The surface covered by this binder was a largely nonpolar face of one helix, together with the loop leading into it, on the Holliday junction resolvase RuvC from the Terrabacteria group. The binder was a helical miniprotein of 65 residues that laid its first helix along that face. Every structure and outcome here was computed, and none came from an assay.

The target sequence: MILAIDPGNKESAFVVVENDLDKVLKKGKVSNDELMDIIRNLPRHDIDHIAIEMIASYGMAVGATVFDTCVWIGQFKLMCQTIFDKDPTLIYRKDEKMCLCHSMRAKDSNIRQALIDRFGGVGTKKDPGYFYGFKKDIWSAMAVAVAFHDLYLAKDQFGLI

The starting binder: MAPLPTESRIEVYAEAYRLLIAAGGLFVAAVDDPDILRAYVEANGERFTERDYARFRRRLREKLQ

A model of the two together, with the target as the first chain:
Amino acid sequence: MILAIDPGNKESAFVVVENDLDKVLKKGKVSNDELMDIIRNLPRHDIDHIAIEMIASYGMAVGATVFDTCVWIGQFKLMCQTIFDKDPTLIYRKDEKMCLCHSMRAKDSNIRQALIDRFGGVGTKKDPGYFYGFKKDIWSAMAVAVAFHDLYLAKDQFGLI
Amino acid sequence: MAPLPTESRIEVYAEAYRLLIAAGGLFVAAVDDPDILRAYVEANGERFTERDYARFRRRLREKLQ
């Protein structure tokens, strides 16, 4: 499974998906303390990969919020190293845009639409789609997972096949 | 970040500063200025000893190489 995180200073979005992206197994936007508890209780032998979105583009206006987020990323990385014996891969937002939309100018709506075009939509309660229950920041965590897969796992699959 | 051991907190803060440097570059001088590093750690509620700050700076330099 892939654990993917879109980190924030107070809350983070996350997804847990199969390595082949066939199914979203878990998703949410939760407090950072709650996400630490979720990670601690994930099946240790079933998490093959961890991807975390890298902080970028905050150059001149770096405040306490950005630093707090960096501290949380450091904590998530340390926990993943301790629990899963794996170092999380950092994924830049620009790489997500290029993988999903083939454009560095892509916006959040373009990324969401690219995900829907690839996997199907949200659906309805009666007829749930692949992304049923997805909201705002959870889409960002999914983009991290898909970009990780396309950059690191799809290459391995094609390289081995 | 409590109740992590001091070594774990040093690792977390060293990684956090590395990420911040990589993201914006505003903290490149922080490696050479212990007062800047101390100010950020203390603003997060940490109370490192002078020995812990020395260990933190060493770990940060290792991560930036």
């Amino acid at each position: 499974m892939i654990l993917a995180i879109d980190p924030g200073n107070k809350e983070s979005a996350f997804v847990v998906v199969e390595n082949d992206l066939d199914k979203v197994l878990k998703k949410g936007k939760v407090s950072n303390d709650e996400l630490m508890d979720i990670i601690r209780n994930l099946p240790r032998h079933d998490i093959d990969h961890i991807a975390i979105e890298m902080i970028a583009s905050y150059g001149m206006a770096v405040g306490a919020t950005v630093f707090d987020t960096c501290v949380w990323i450091g904590q998530f990385k340390l926990m993943c190293q301790t629990i899963f014996d794996k170092d999380p891969t950092l994924i830049y937002r620009k790489d997500e845009k290029m993988c999903l939309c083939h454009s560095m100018r892509a916006k959040d709506s373009n990324i969401r639409q690219a995900l829907i075009d690839r996997f199907g939509g949200v659906g309805t309660k009666k007829d749930p789609g692949y992304f049923y229950g997805f909201k705002k920041d959870i889409w960002s965590a999914m983009a991290v997972a898909v970009a990780f897969h396309d950059l690191y796992l799809a290459k391995d699959q094609f390289g081995l096949i | 970040m409590a109740p992590l051991p001091t070594e774990s907190r040093i690792e977390v803060y060293a990684e956090a500063y590395r990420l911040l440097i990589a993201a914006g570059g505003l903290f490149v001088a922080a490696v050479d200025d212990p007062d800047i590093l101390r100010a950020y750690v203390e603003a997060n509620g940490e109370r490192f000893t002078e020995r812990d700050y020395a260990r933190f700076r060493r770990r940060l330099r290792e991560k930036l190489q």

Each variant was made from the best binder up to that point, which I call the working design, and compared with it. All mutations were in the binder.

## Variant 1: A16L

Ala16, in the first helix, sat against the target's Cys70 and Val71. A16L was expected to weaken binding greatly. No reliable pose emerged, but I suspect leucine was too large for the space between the helices.

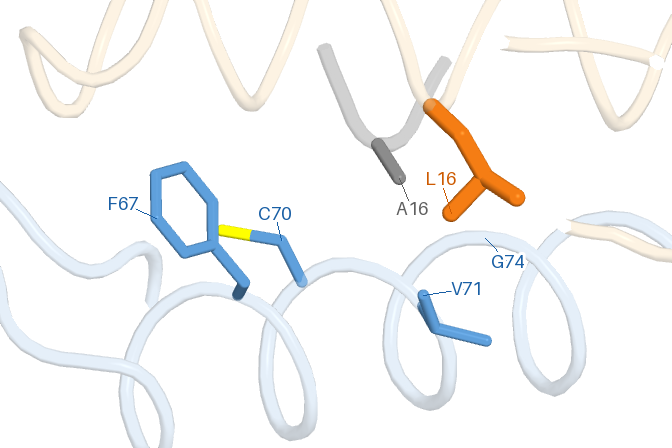
A16L near target Phe67, Cys70, Val71 and Gly74, with the old side chain gray, the new one orange and target residues blue. These views use one predicted model apiece and draw its polar contacts as dashes; the text follows the consensus of the predictions, so the two can differ.

## Variant 2: R18D, L20H, A23M, G24Y

Arg18 lay near the target's similarly charged Lys77, Leu20 touched its Val62, Phe67 and Cys70, Ala23 met its Ile55, and Gly24 grazed its Gly59. The prediction was that these mutations weakened binding severely. The binder could not be placed with confidence, and no single change could be blamed.

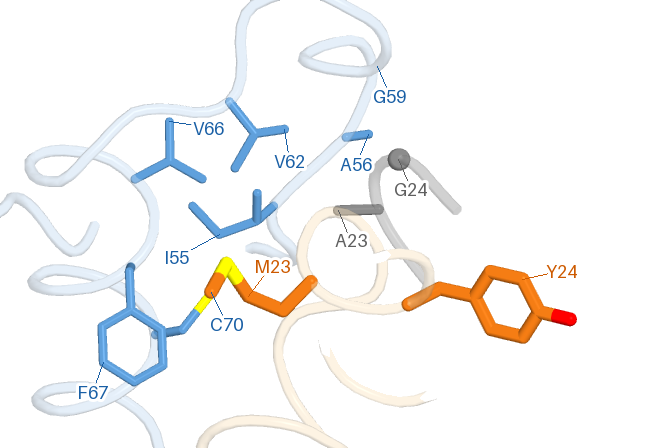
A23M and G24Y overlaid on the earlier pose, near target Ile55, Ala56 and Gly59.

## Variant 3: E15D, L19F, L26I, F27Y

Glu15 touched target Gly74 and formed a salt bridge with Lys77, while Leu19 met target Met54, Cys70 and Ile73. Binder loop residues Leu26 and Phe27 made no lasting contact. With these mutations, the modelled binder appeared to bind far less tightly. Its pose was uncertain, though a shorter acid reaching poorly toward the lysine may have contributed.

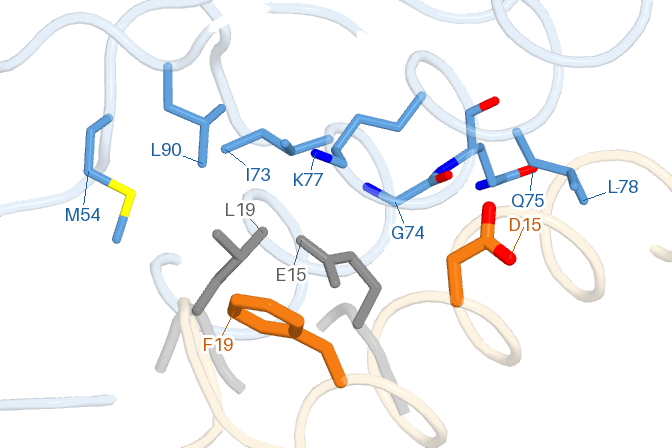
L19F and E15D overlaid on the earlier pose, near target Met54, Ile73 and Lys77.

## Variant 4: G24A

Gly24, in the loop after the first helix, only brushed target Gly59. With G24A, predicted binding came out far weaker than for the working design. There was no dependable pose to explain this. Perhaps the loop needed glycine's backbone freedom, or lacked room for a methyl group.

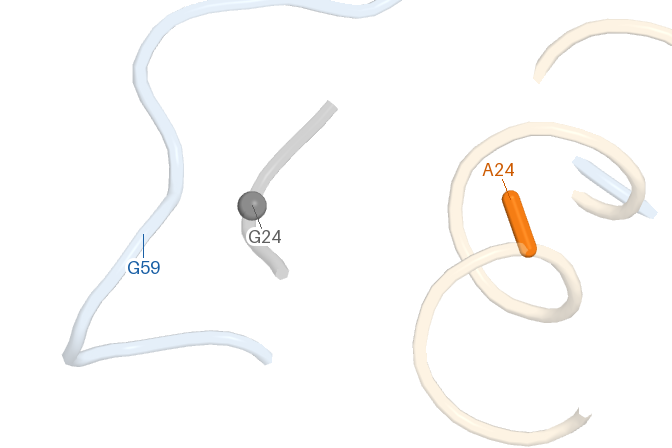
G24A overlaid on the earlier pose, beside target Gly59.

## Variant 5: N44Q

Asn44, in the third helix, rested on target Phe67. N44Q was predicted to be favorable, and it entered the working design. Glutamine kept that contact, added target Val71 and hydrogen bonded to Asp68, probably thanks to its longer reach. Meanwhile, binder Tyr13 lost touch with target Phe67.

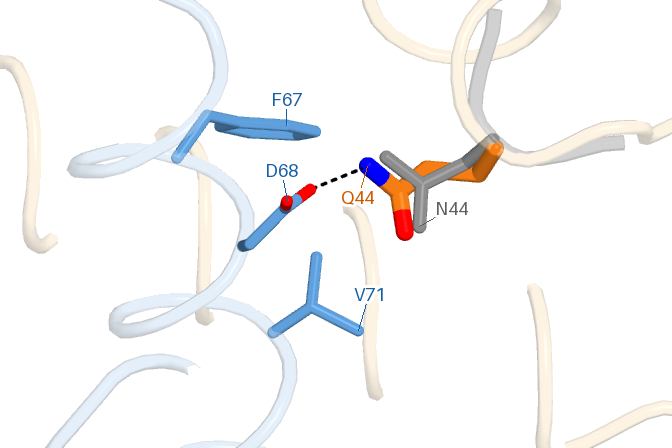
N44Q with target Phe67, Asp68 and Val71.

## Variant 6: Y40R

Tyr40, also in the third helix, leaned on target Phe67. Y40R was expected to weaken binding and was set aside. Arginine still reached that ring, which gained binder Tyr13 but lost Ala16, and binder Leu20 picked up target Cys70. These mixed shifts offered no clear explanation.

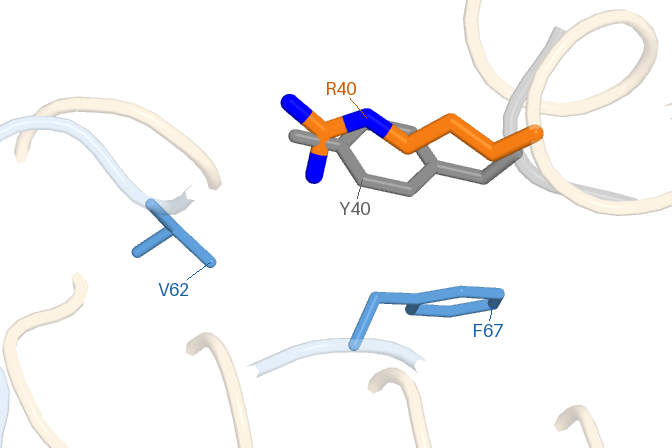
Y40R with target Val62 and Phe67.

## Variant 7: S8D, A23Q, A30F, Q44H

Ser8 grazed target Leu78, and Ala30 had no steady partner. Ala23 touched target Ile55 and Ala56 and hydrogen bonded through its backbone to Ser57, while Gln44 engaged target Phe67, Asp68 and Val71. The prediction was that binding stayed about the same, so the working design stood.

Asp8 settled against target Leu78, Gln23 hydrogen bonded to the backbone of target Ile55, and Phe30 reached target Val62 and Phe67. However, the Ser57 bonds disappeared and His44 only skimmed target Asp68. Gains and losses may have cancelled.

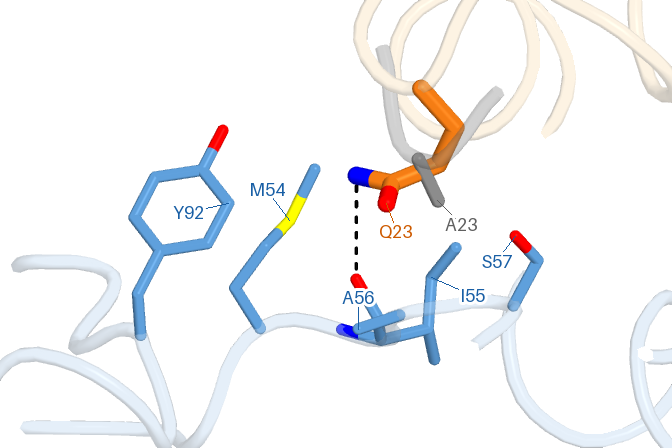
A23Q with target Ile55, Ala56 and Ser57.

## Variant 8: M1E, L4F, V12L, A23Y

Met1 touched target Gln75, Leu4 grazed target Leu78, Val12 nestled among target Val71, Gly74, Gln75 and Leu78, and Ala23 held the target loop. With these mutations, the modelled binder appeared to bind much less tightly. It found no convincing pose. Crowding at position 12 or 23 was plausible but not isolated.

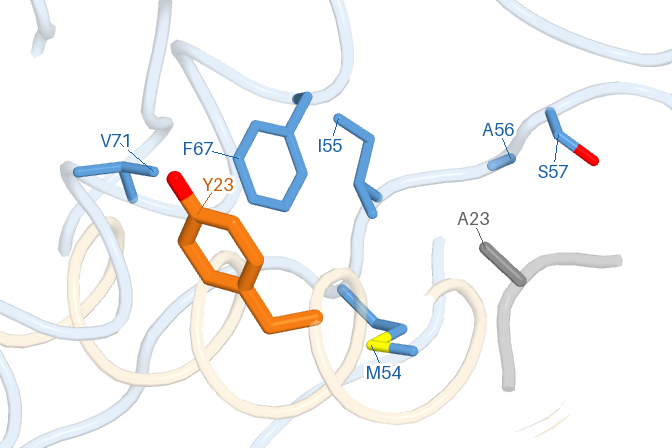
A23Y overlaid on the earlier pose, near target Ile55, Ala56 and Ser57.

## Variant 9: S8D

Ser8, early in the first helix, scarcely reached target Leu78. With S8D alone, predicted binding came out stronger, and the mutation was kept.

Asp8 now rested on that leucine, and binder Leu20, Ile36 and Tyr40 gained target Cys70, Phe67 and Val71, respectively. Binder Ala23 lost its bond to the backbone of target Ser57, and binder Gln44 let go of target Phe67 and Asp68. Aspartate often stabilizes the start of a helix, which may have helped here.

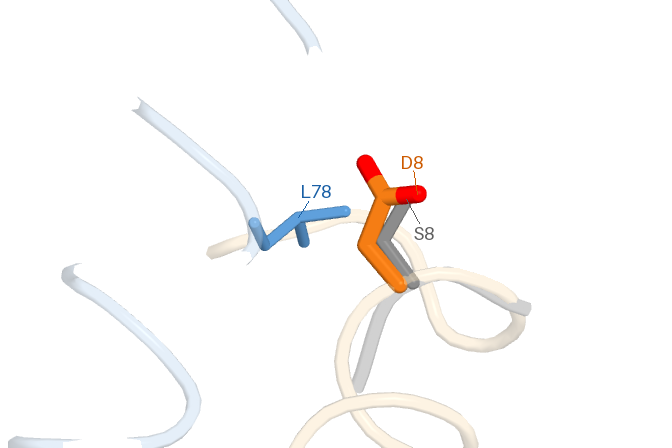
S8D beside target Leu78.

## Variant 10: Y17F, F27D, Y40R, F56L

Tyr17 and Tyr40 both touched target Phe67, and Tyr40 also met target Val71 and hydrogen bonded to Asp68. Binder Phe27 and Phe56 had no steady target partners. The combination was predicted to be favorable, and all four mutations were carried forward.

Phe17 and Arg40 lay against target Phe67, while Asp27 and Leu56 stayed off the interface. Binder Tyr13 and Gln44 returned to that ring as Ile36 left it, and Gln44 regained its bond to target Asp68. I could credit no single mutation, particularly as Y40R alone had fared worse.

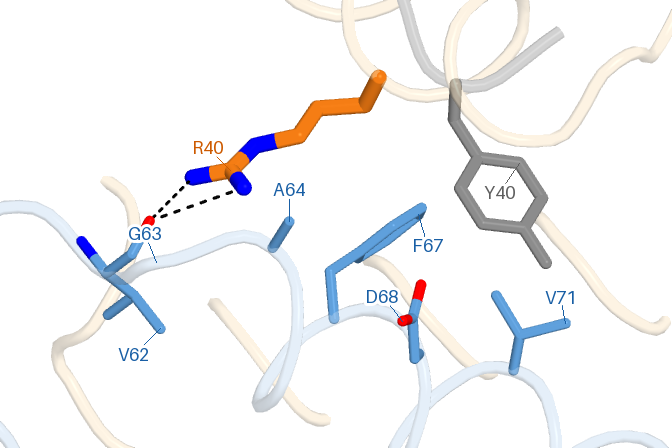
Y40R with target Val62, Phe67, Asp68 and Val71.

## Variant 11: G25I

Gly25, in the binder's loop, lightly touched target Met60 and Val62. G25I was expected to leave binding much as it was, and was not kept. Isoleucine met target Ser57 and Val62, but binder Ala23 lost its hydrogen bond to that serine and binder Val12 lost target Leu78, possibly an even trade.

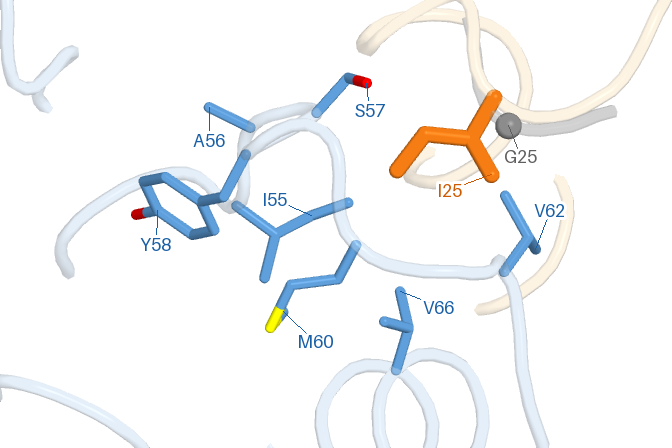
G25I with target Ser57, Met60 and Val62.

## Variant 12: F17D

Phe17, in the first helix, lay against target Phe67. The prediction was that F17D weakened binding. Aspartate hardly reached the ring, and binder Val12 lost target Leu78. A small charged group was presumably a poor substitute for an aromatic partner.

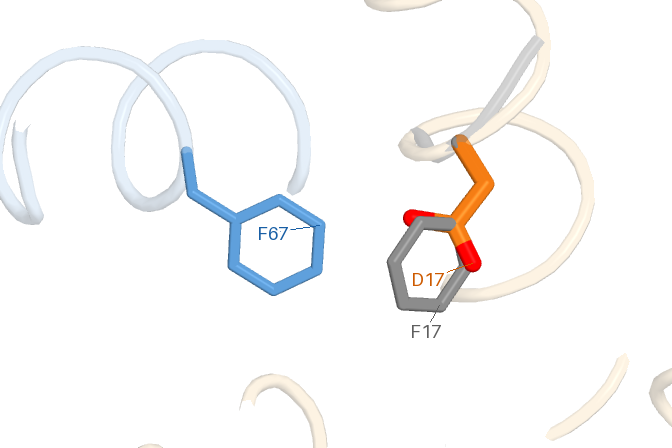
F17D beside target Phe67.

## Variant 13: D32E, I36R, Q44D, R57Q

Of the residues replaced, only Gln44 steadily engaged the target, at Phe67 and Asp68. With these mutations, the modelled binder appeared to bind less tightly. Asp44 kept the ring contact but put a negative charge near target Asp68, while binder Val12 and Ala16 lost target Leu78 and Phe67, respectively. Repulsion was a plausible contributor, though untested alone.

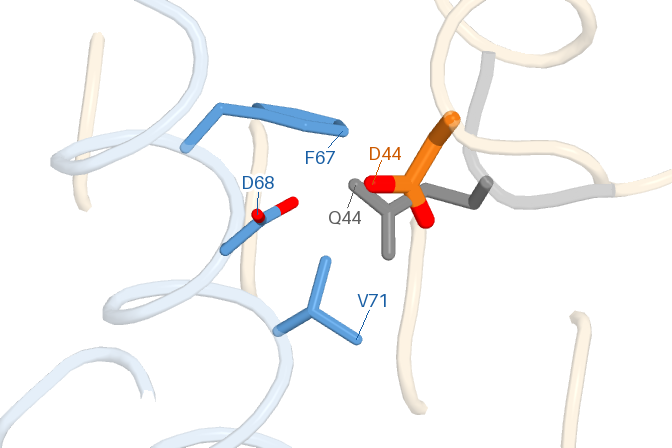
Q44D with target Phe67, Asp68 and Val71.

## Variant 14: R40Y

Arg40 rested on target Phe67. With R40Y, predicted binding came out about equal to the working design, so arginine stayed. Tyrosine touched the same ring, and binder Gln44 added target Val71. This suggested that the preference at position 40 depended on context, and that variant 10 owed its gain to something among its other mutations.

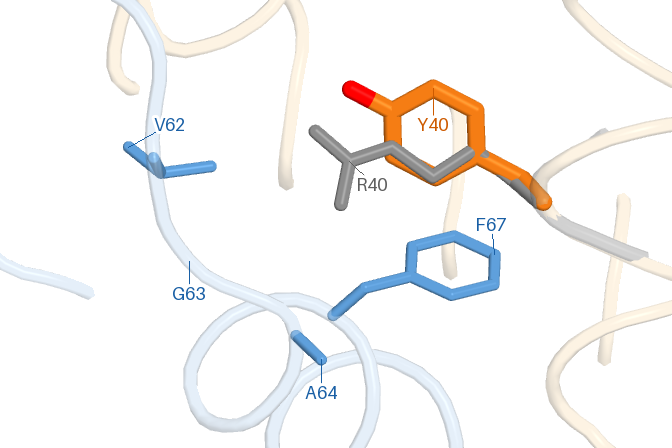
R40Y with target Val62, Gly63, Ala64 and Phe67.

## Variant 15: V12S

Val12, in the first helix, sat among target Val71, Gly74, Gln75 and Leu78. V12S was predicted to be strongly unfavorable. Serine retained only target Gln75, which binder Met1 lost, although binder Gln44 settled against target Asp68. Serine was probably too small and polar for this hollow.

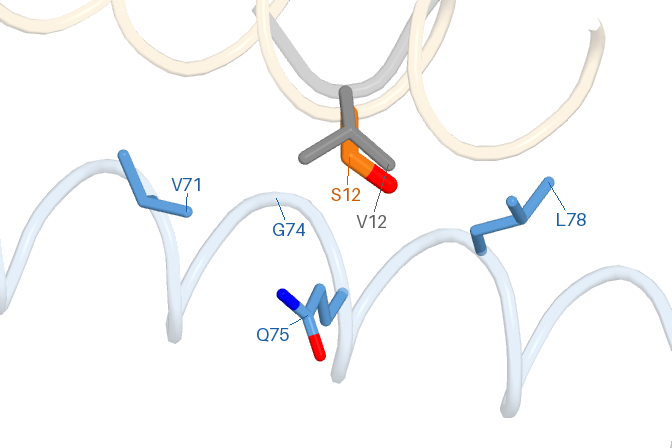
V12S with target Val71, Gly74, Gln75 and Leu78.

## Variant 16: V12Q

Here glutamine replaced the same valine, between target Val71 and Leu78. V12Q was expected to weaken binding greatly. Gln12 touched target Gly74 and Gln75 but missed both nonpolar side chains. Binder Met1 again lost target Gln75, while binder Gln44 gained target Val71. Length apparently could not replace a compact hydrophobic shape.

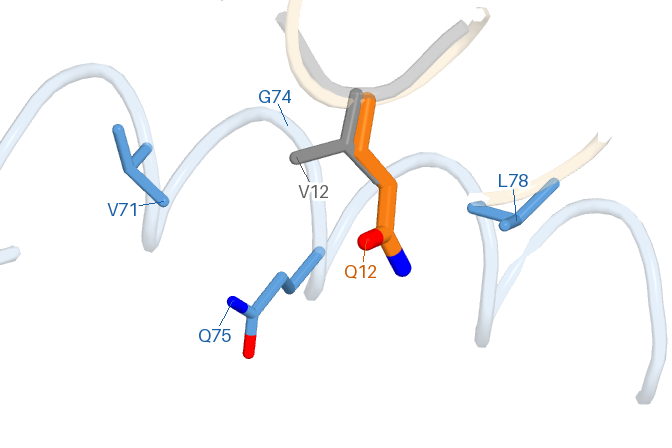
V12Q with target Val71, Gly74, Gln75 and Leu78.

## Variant 17: L19F

Leu19, late in the first helix, contacted target Met54, Cys70 and Ile73. The prediction was that L19F weakened binding. Phenylalanine kept those partners and added target Leu90, but binder Glu15 lost target Gly74 and binder Leu20 lost target Cys70. The larger ring may have pushed its neighbors away from the surface.

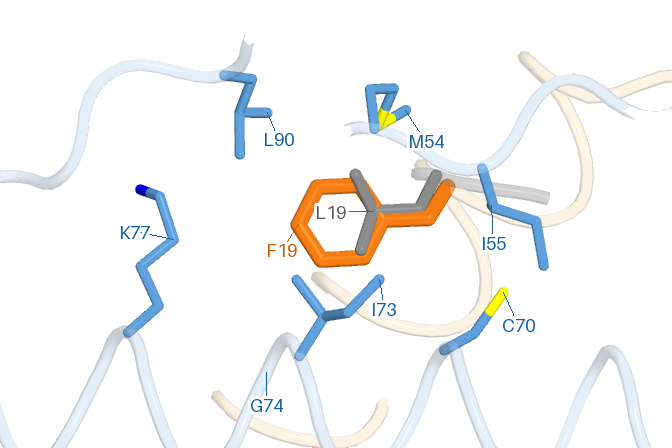
L19F with target Met54, Cys70, Ile73 and Leu90.

## Variant 18: A16I, L20G, G25D, Q44H

Ala16 and Leu20 together covered target Val62, Phe67, Cys70 and Val71, Gly25 skimmed the target loop, and Gln44 engaged target Phe67 and Asp68. With these mutations, the modelled binder appeared to bind far less tightly. No trustworthy pose remained. Bulk at position 16 echoed A16L, but losing the leucine could also have mattered.

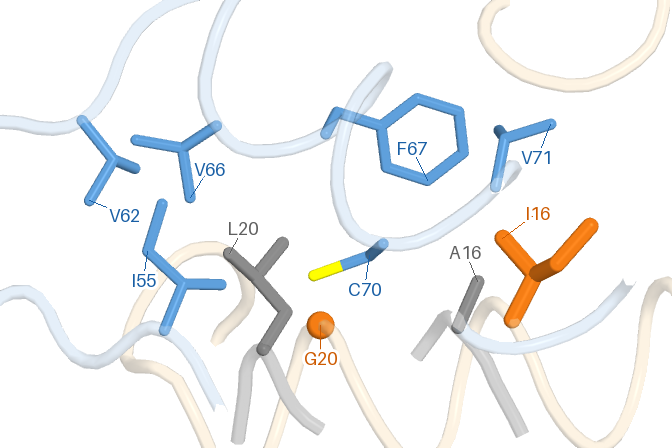
A16I and L20G with target Val62, Phe67, Cys70 and Val71.

## What the predictions favored

The best design was variant 10, carrying S8D, Y17F, F27D, Y40R, N44Q and F56L. It was predicted to bind far better than the start, with a confidently modelled interface.

Its sequence: MAPLPTEDRIEVYAEAFRLLIAAGGLDVAAVDDPDILRARVEAQGERFTERDYARLRRRLREKLQ

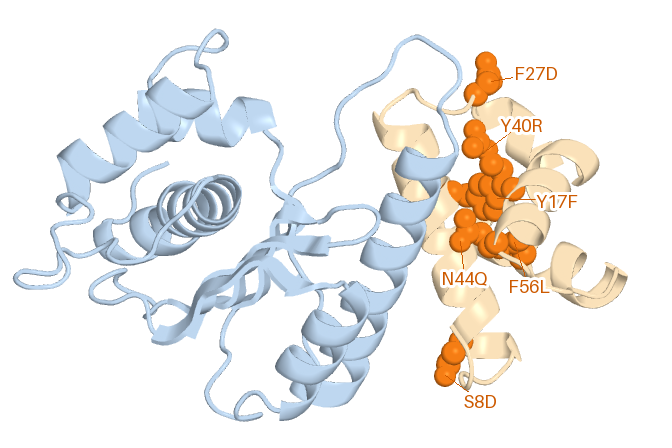
The final complex, with the target pale blue, the binder pale orange and side chains differing from the start as orange spheres.

So what did this target want? The predictions favored a closely fitted nonpolar face on the binder's first helix: compact valine at 12, small alanine at 16, and leucine over phenylalanine at 19. Around target Phe67, they favored an aromatic residue at binder position 17, accompanied by Tyr13, Leu20 and, in the final background, either arginine or tyrosine at 40.

At the edges, binder Asp8 and Gln44 each improved predicted binding. The best design also kept Glu15 paired with target Lys77 and Ala23 against the target loop, though neither was tested alone. The predictions argued against polar residues at 12, bulk at 16 or 19, aspartate at 17, even an added methyl group at Gly24, and possibly an acid facing target Asp68.